# A minibinder against a DUF1311 domain-containing protein

The surface this binder covers belongs to a DUF1311 domain-containing protein from Betaproteobacteria. Its strands present a phenylalanine, an arginine, a threonine and an asparagine. Neighbouring loops add a leucine, a glycine and two lysines, and a polar stretch of helix completes the site. Nothing here is measured in a laboratory: the structures are predicted, and each effect is judged by computation.

Target sequence: MRKLLLSLLMLPMISFASDSLDMSNLKCGKLQIYSSTTLQEVQDSCLIRRQYPHTKAIAETKQDFDWIDRFPKLYEVQLFATTPAKNNLVRCDFESQDPKAALVGCR

Starting binder, 90 residues: SSLKDYFYRFQEAVINFVEGGESENLARAVKDLSDKVNEVMEEIEDEETRKDAEEGLESLREILKIKDDPSDETVSKILELYNEVKKKLA

Predicted starting complex, target first:
Amino acid sequence: MRKLLLSLLMLPMISFASDSLDMSNLKCGKLQIYSSTTLQEVQDSCLIRRQYPHTKAIAETKQDFDWIDRFPKLYEVQLFATTPAKNNLVRCDFESQDPKAALVGCR
Amino acid sequence: SSLKDYFYRFQEAVINFVEGGESENLARAVKDLSDKVNEVMEEIEDEETRKDAEEGLESLREILKIKDDPSDETVSKILELYNEVKKKLA
């Protein structure tokens, strides 16, 4: 990376955000998944392949580690979305295993 | 085998259908769960519980009607029907 040239043009494009999957059309049956969606809503409305504490022992990406550092009780659900139609398996992380735990993000 | 055991076999069959289009095991699991629901329903006296069982059976029958076309639309419908069965039977 060329340090001086990229700092002028690339800052808006390379602005690092911990964004995850585009949530605008992520559905399980009739449930639209939002940033306010709870663990209980997903557990009630989605077919879940697996769910587990998302710890540093199984973390793979920088985003995984960033989320774990912010949410020490991070809990992951692998669910089958009905949208997008291709590649239905989506991983959604919640702040904890509490039924009212808020969504951190999906990917 | 309990009703819960048959439900989990049905759940696994739905996962395999969604991931690989396996309709024969799904049909088997649906029929086995339906048979168990009918067996248990003979012993149910509570009207609300009987209504739930009948609605669950209806959703299971719908899965059998559509399972042989593993289009994206069918996958989405079977996922919706799975959730209806879960709410009524599990």

At the outset, binder helix 1 lays Q11, V14 and I15 against target L47, and I15, V18 and E19 against target F80. Binder E19 also pairs with target R49. From binder helix 4, L79 meets target F80 and T82, Y82 meets target L47, and K86 hydrogen-bonds to the backbone of target Q43. Every swap is made in the binder, on the best design so far, called the parent sequence.

## The contact faces of helices 1 and 4

The first design, D72S, replaces a helix 4 aspartate that only grazes target A85. Swapping in serine is predicted to leave an equally good binder, and the parent sequence is unchanged. S72 has no lasting contact with the target, which suggests that the carboxylate contributes little.

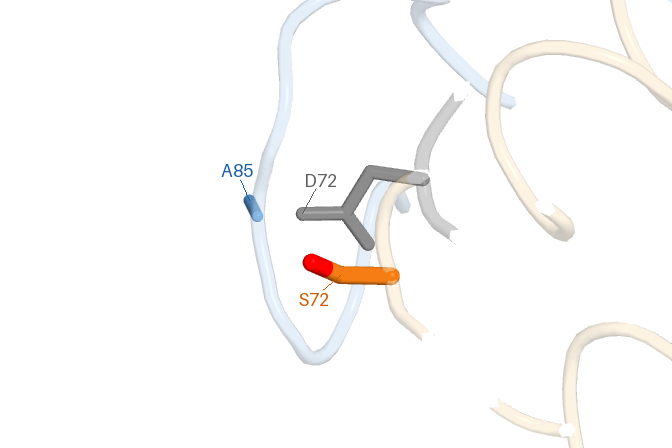
Binder swap D72S near target A85, with the old side chain in gray, the new one in orange and the target in blue. These views use one predicted model apiece and draw its polar contacts as dashes; the text counts only contacts that most of the models share.

E19V changes the helix 1 glutamate that lies against target R49 and F80 and forms a salt bridge with the arginine. The swap is expected to lower affinity sharply and is dropped. The binder can no longer be placed with confidence. Valine is short and uncharged, so loss of the ion pair is a likely cause.

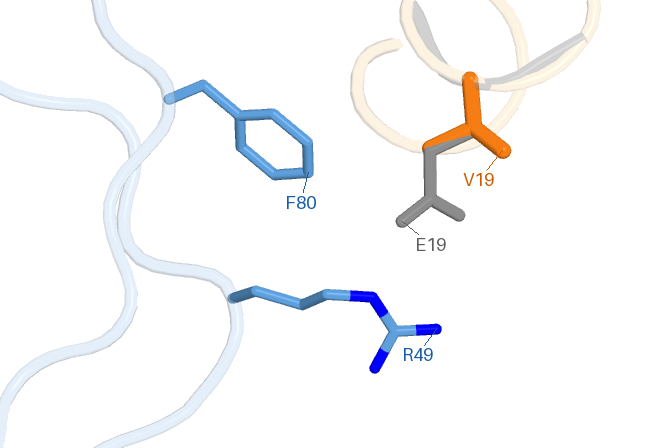
Binder swap E19V, laid onto the parent's pose, with target R49 and F80.

Y82N exchanges the helix 4 tyrosine resting on target L47 for asparagine. With it in place, the target is predicted to be engaged less well than by the parent sequence, which stays. No reliable binding pose emerges. A small polar amide is probably a poor substitute for an aromatic ring against leucine.

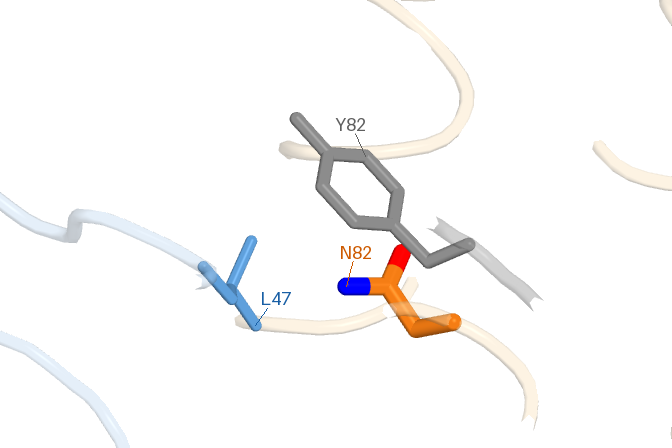
Binder swap Y82N beside target L47.

## The periphery of the interface

The next design combines E54R in helix 3 with K87R in helix 4, where neither original residue has a steady contact with the target. Together the substitutions enhance predicted affinity, and both enter the parent sequence. Neither arginine settles against the target, so the contacts do not explain the gain, and neither swap can be credited alone.

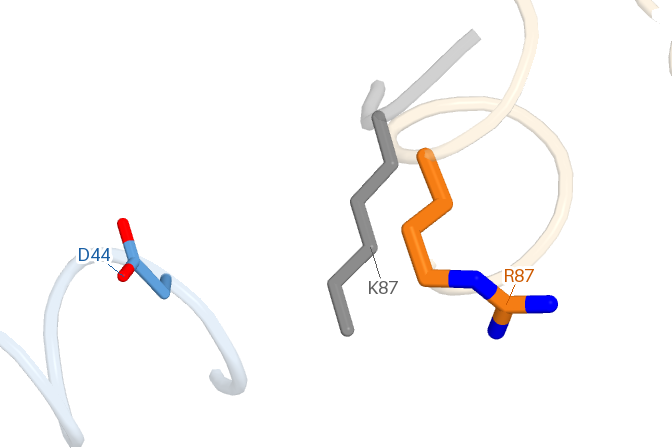
Binder swap K87R with target D44.

N38R alters a helix 2 asparagine that has no regular partner on the target. The variant's computed affinity roughly matches that of the parent sequence, and it is not kept. R38 finds no partner either, so extra positive charge does not appear to help just anywhere on the binder.

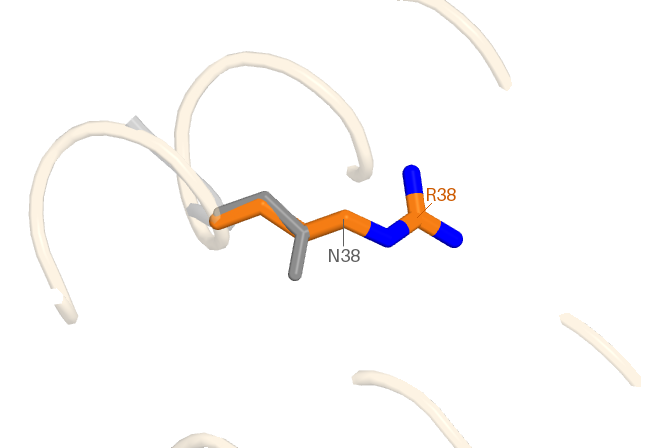
Binder swap N38R, with the old binder laid onto the new pose and no target residue close enough to draw.

## Around target L47, R49 and F80

D72S returns together with L79F. In the current parent, binder D72 brushes target K86, while binder L79 sits against target L47, F80 and T82. With both swaps installed, the binder is predicted to be far inferior, and the pair is discarded. Its position on the target becomes uncertain. Since D72S alone is neutral in the starting design, suspicion falls on the phenylalanine, whose rigid ring may not fit where leucine does.

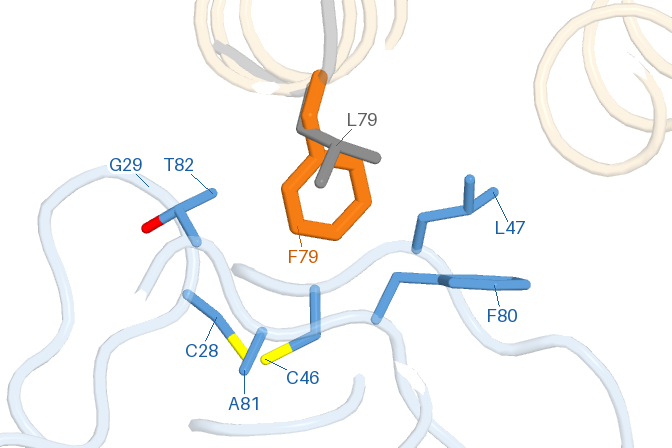
Binder swap L79F, laid onto the parent's pose, among target residues including L47, F80 and T82.

E19Q revisits the glutamate that touches target F80 and pairs with target R49. Swapping in glutamine is predicted to leave a much weaker binder, so E19 stays. The variant has no dependable pose. Glutamine keeps the length of glutamate and can still form hydrogen bonds, which points to the negative charge as the property that both it and valine lack.

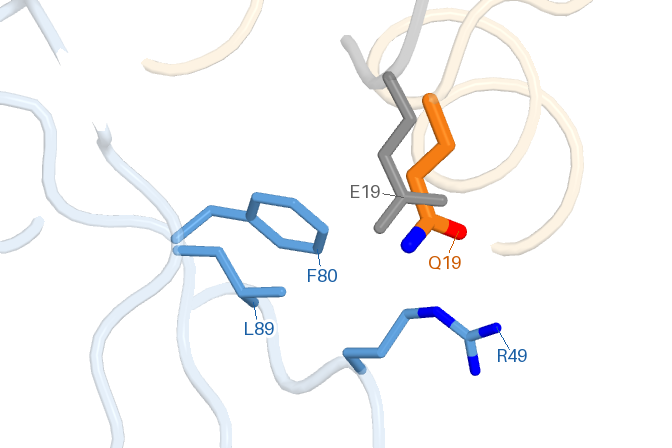
Binder swap E19Q with target R49, F80 and L89.

Y82N is tried again, now alongside R54 and R87, in a parent whose tyrosine still leans on target L47. The swap is expected to lower affinity here too and is set aside. N82 only skims target L47, and binder L79 trades its contact with that leucine for one with target N88. The ring may therefore both cover the leucine and help keep helix 4 seated.

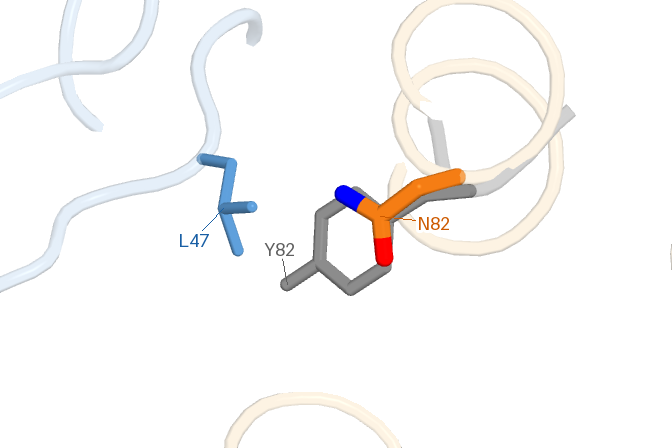
Binder swap Y82N next to target L47.

V18S puts serine in place of the helix 1 valine that presses on target F80. In the prediction, the target is engaged far less well than by the parent sequence, which is retained. No convincing arrangement of the complex is found. Serine probably leaves the phenyl ring less covered, while bringing a hydroxyl to a surface that offers it no good hydrogen bond.

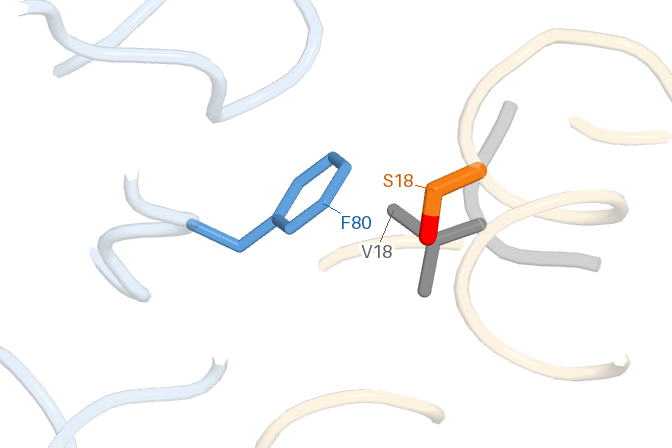
Binder swap V18S beside target F80.

Another design pairs S76G with L79F in helix 4. The serine lightly touches target T82, and the leucine contacts target L47, F80 and T82. The substitutions greatly reduce predicted affinity and are not carried forward. The binding pose is unresolved. Glycine can destabilize a helix, but its effect is not isolated here, and crowding by phenylalanine would account for both designs that contain L79F.

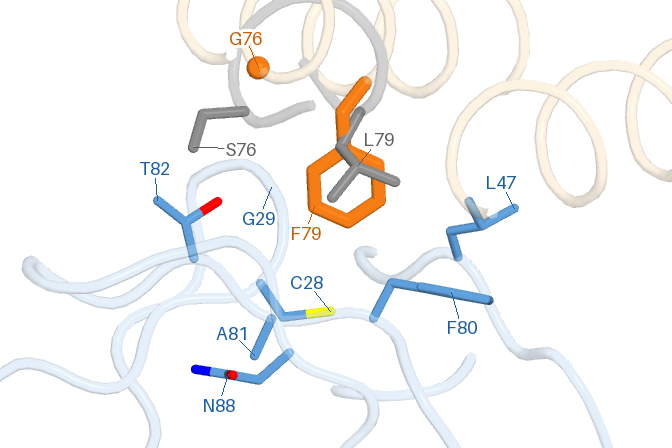
Binder swaps L79F and S76G among target residues including G29, L47, F80 and T82.

V14A shortens a helix 1 valine that, in this parent, makes only glancing contact with target L47. Computed affinity increases, and A14 joins the parent sequence. Although smaller, alanine rests against target L47, while binder Q11 loses its contact there. On helix 4, binder E80 gains target G29 and K30, and binder Y82 gains target C46. Removing bulk seems to let the binder settle differently across the site, and alanine's preference for helices may also help.

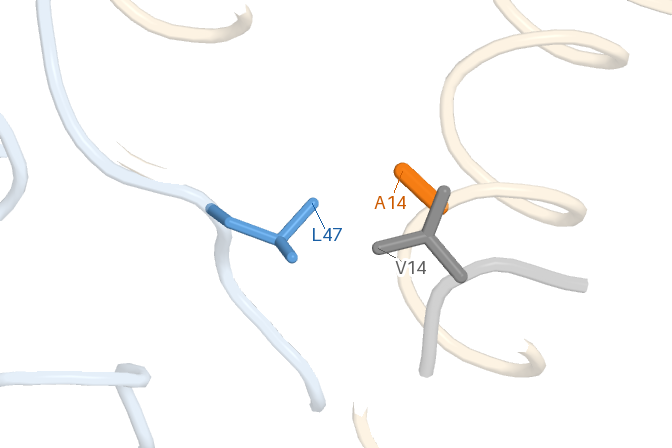
Binder swap V14A beside target L47.

## The C-terminal end of the binder

N83S replaces a helix 4 asparagine that lies against target S45 and hydrogen-bonds to both its side chain and its backbone. With serine installed, the binder is predicted to be superior, and this design becomes the parent sequence. S83 keeps the packing and the backbone bond at target S45 and also meets target G29, which binder E80 gives up. A compact fit plausibly outweighs the lost side-chain hydrogen bond.

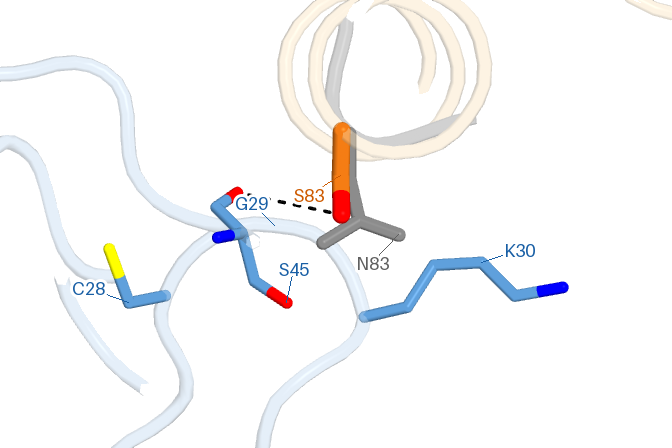
Binder swap N83S with target C28, G29, K30 and S45.

E84S changes the adjacent glutamate, which runs alongside target K30 and forms a salt bridge with it. Swapping in serine is expected to leave about as good a binder, and the parent keeps E84. S84 hydrogen-bonds to the same lysine. Either that bond compensates, or this ion pair is worth much less than the one at target R49.

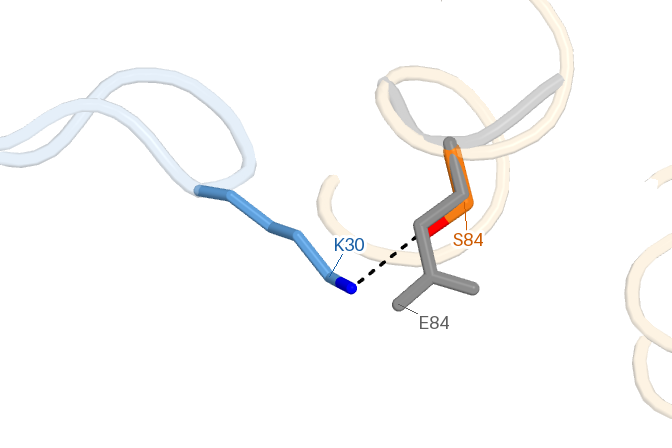
Binder swap E84S beside target K30.

A90Q alters the binder's last residue, a loop alanine without a persistent target contact. The swap is expected to leave affinity essentially intact and is not adopted. Glutamine likewise stays clear of the target, so its amide presumably just faces water.

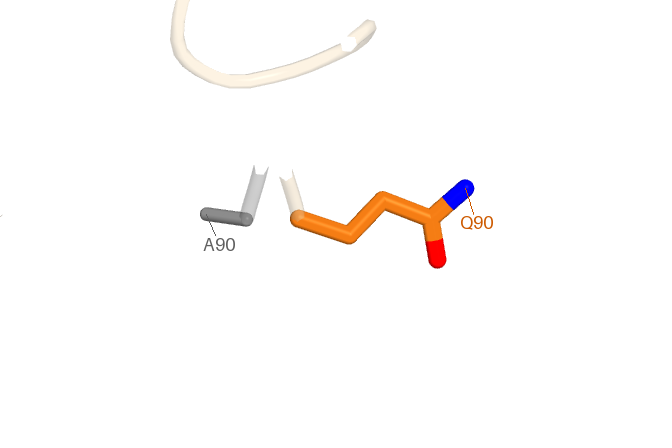
Binder swap A90Q, with no target residue near enough to draw.

## Along helix 4

L79W introduces tryptophan where the leucine now contacts target L47 and F80. With it in place, modelled engagement of the target is far poorer than with the parent sequence, and the swap is rejected. The binder has no well-defined placement. As with phenylalanine, the likely difficulty is a large, flat ring in a space suited to a smaller aliphatic group.

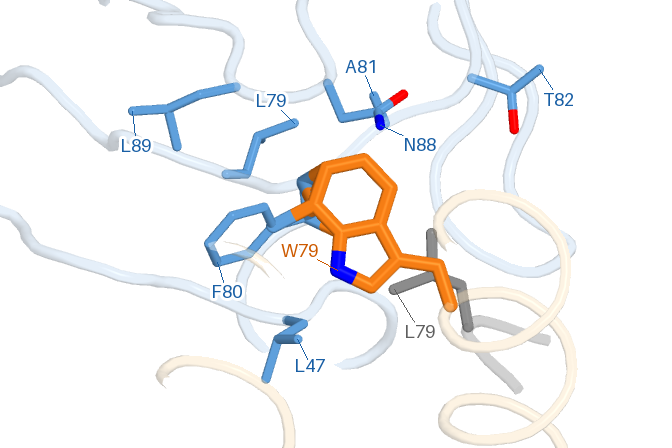
Binder swap L79W among target residues including L47, F80, T82 and N88.

E80L replaces a binder glutamate that forms a salt bridge with target K27 and lies against target K30. The substitution is about neutral for predicted affinity, so the parent stands. L80 gives up the ion pair but touches target G29 as well as K30. Nonpolar contact with this loop may offset the lost charge.

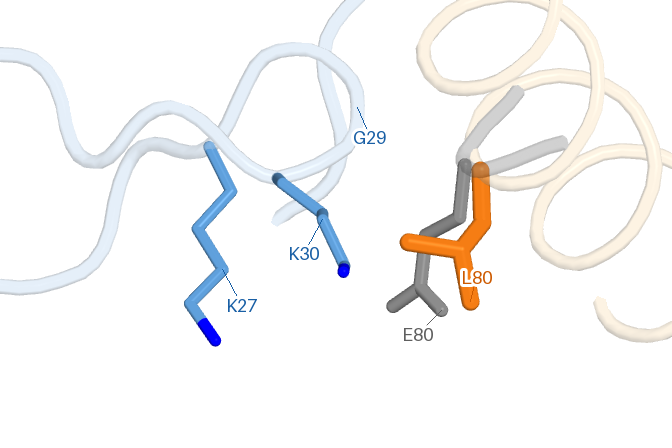
Binder swap E80L with target K27, G29 and K30.

L79E puts a carboxylate in place of the leucine against target L47 and F80. Computed affinity decreases relative to the parent sequence, which keeps its leucine. E79 still touches target F80 and hydrogen-bonds to target N87, but no longer reaches target L47. Elsewhere, binder V18 gains target L47, and binder D72 meets target K86 and rearranges its hydrogen bonding to target N87. Binder K86 loses its bond to the backbone of target C46. The new contacts apparently cannot repay the cost of placing a charge beside nonpolar residues.

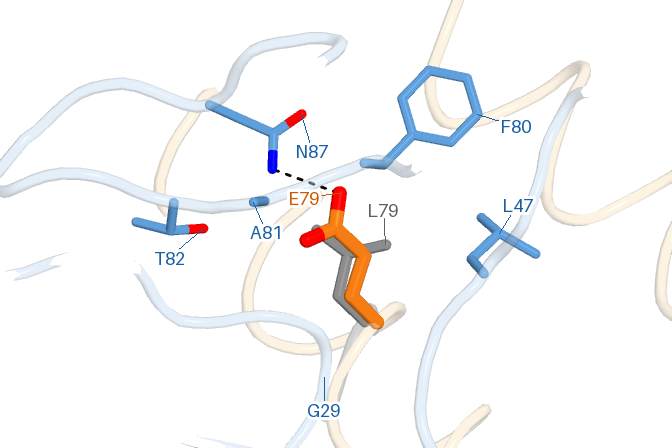
Binder swap L79E among target residues including L47, F80 and N87.

S76E lengthens a serine that just reaches target T82 and N87. With glutamate installed, the binder is predicted to be roughly equivalent, and the parent is unchanged. E76 forms a salt bridge with target K27 and rests on target T82. The attraction may only balance the cost of ordering two flexible side chains and displacing their water.

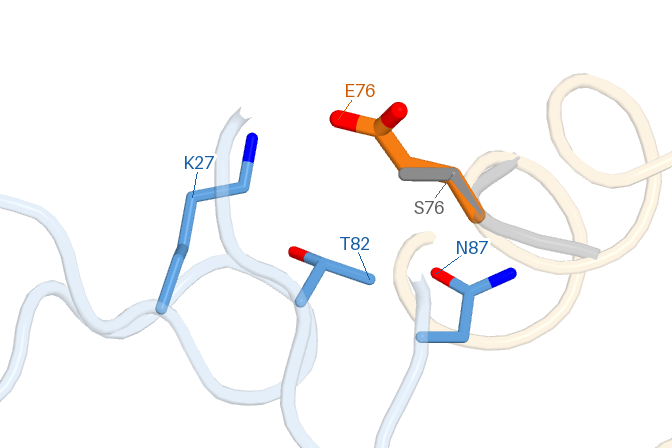
Binder swap S76E with target K27, T82 and N87.

K86L replaces the binder lysine that hydrogen-bonds to the backbone of target Q43 and C46 and lies against target D44. Swapping in leucine is predicted to leave a far weaker binder, so the lysine remains. No trustworthy pose is obtained. Lysine's ammonium group can donate hydrogen bonds to backbone carbonyls, whereas leucine's side chain cannot, and the swap probably removes an anchor at this end of the site.

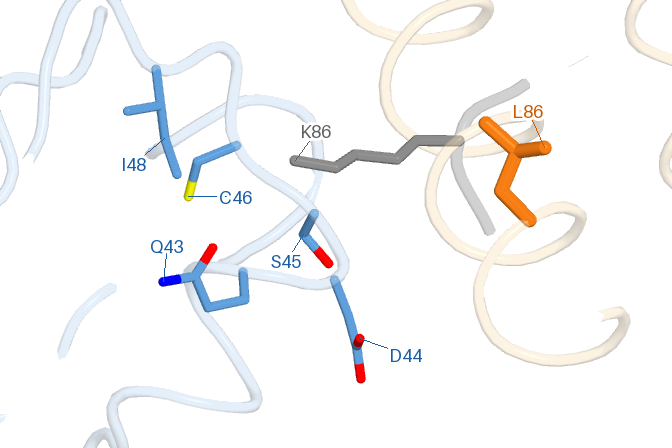
Binder swap K86L, laid onto the parent's pose, with target Q43, D44, S45, C46 and I48.

## The interface as a whole

The best design carries V14A, E54R, N83S and K87R. It is predicted to bind far better than the starting design, and its interface is modelled with confidence.

Final binder: SSLKDYFYRFQEAAINFVEGGESENLARAVKDLSDKVNEVMEEIEDEETRKDAREGLESLREILKIKDDPSDETVSKILELYSEVKRKLA

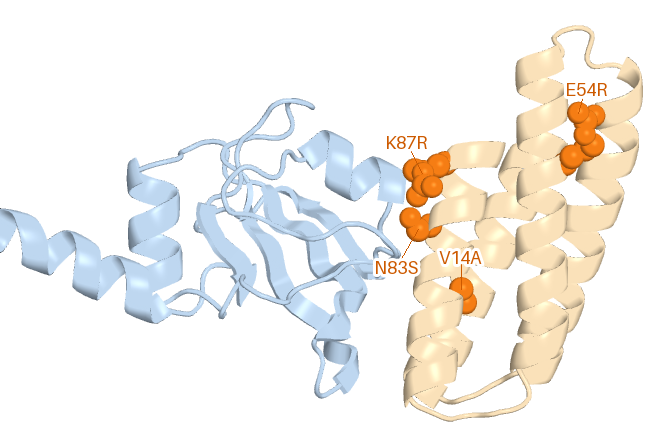
The final complex, with the target in pale blue, the binder in pale orange and the side chains that differ from the start as orange spheres.

The predictions favor well-fitted nonpolar cover over target L47 and F80, supplied by binder A14, I15, V18, L79 and Y82. Size appears to matter as much as hydrophobicity: alanine outperforms valine at position 14, and leucine outperforms every replacement tried at 79. They also favor two polar anchors on the binder, a negatively charged glutamate at 19 for target R49 and a lysine at 86 for the backbone of target Q43 and C46. At binder position 83, a small hydrogen-bonding serine suits target G29 and S45.

Binder positions 38, 72, 76, 80, 84 and 90 tolerate the single swaps tried, and making or breaking a salt bridge to target K27 or K30 changes predicted affinity little. Binder R54 and R87 are favored as a pair, for no evident structural reason. The changes to avoid, by these predictions, are aromatic bulk or a carboxylate at 79, small polar side chains at 18 or 82, loss of the charge at 19, and a nonpolar replacement for the lysine at 86.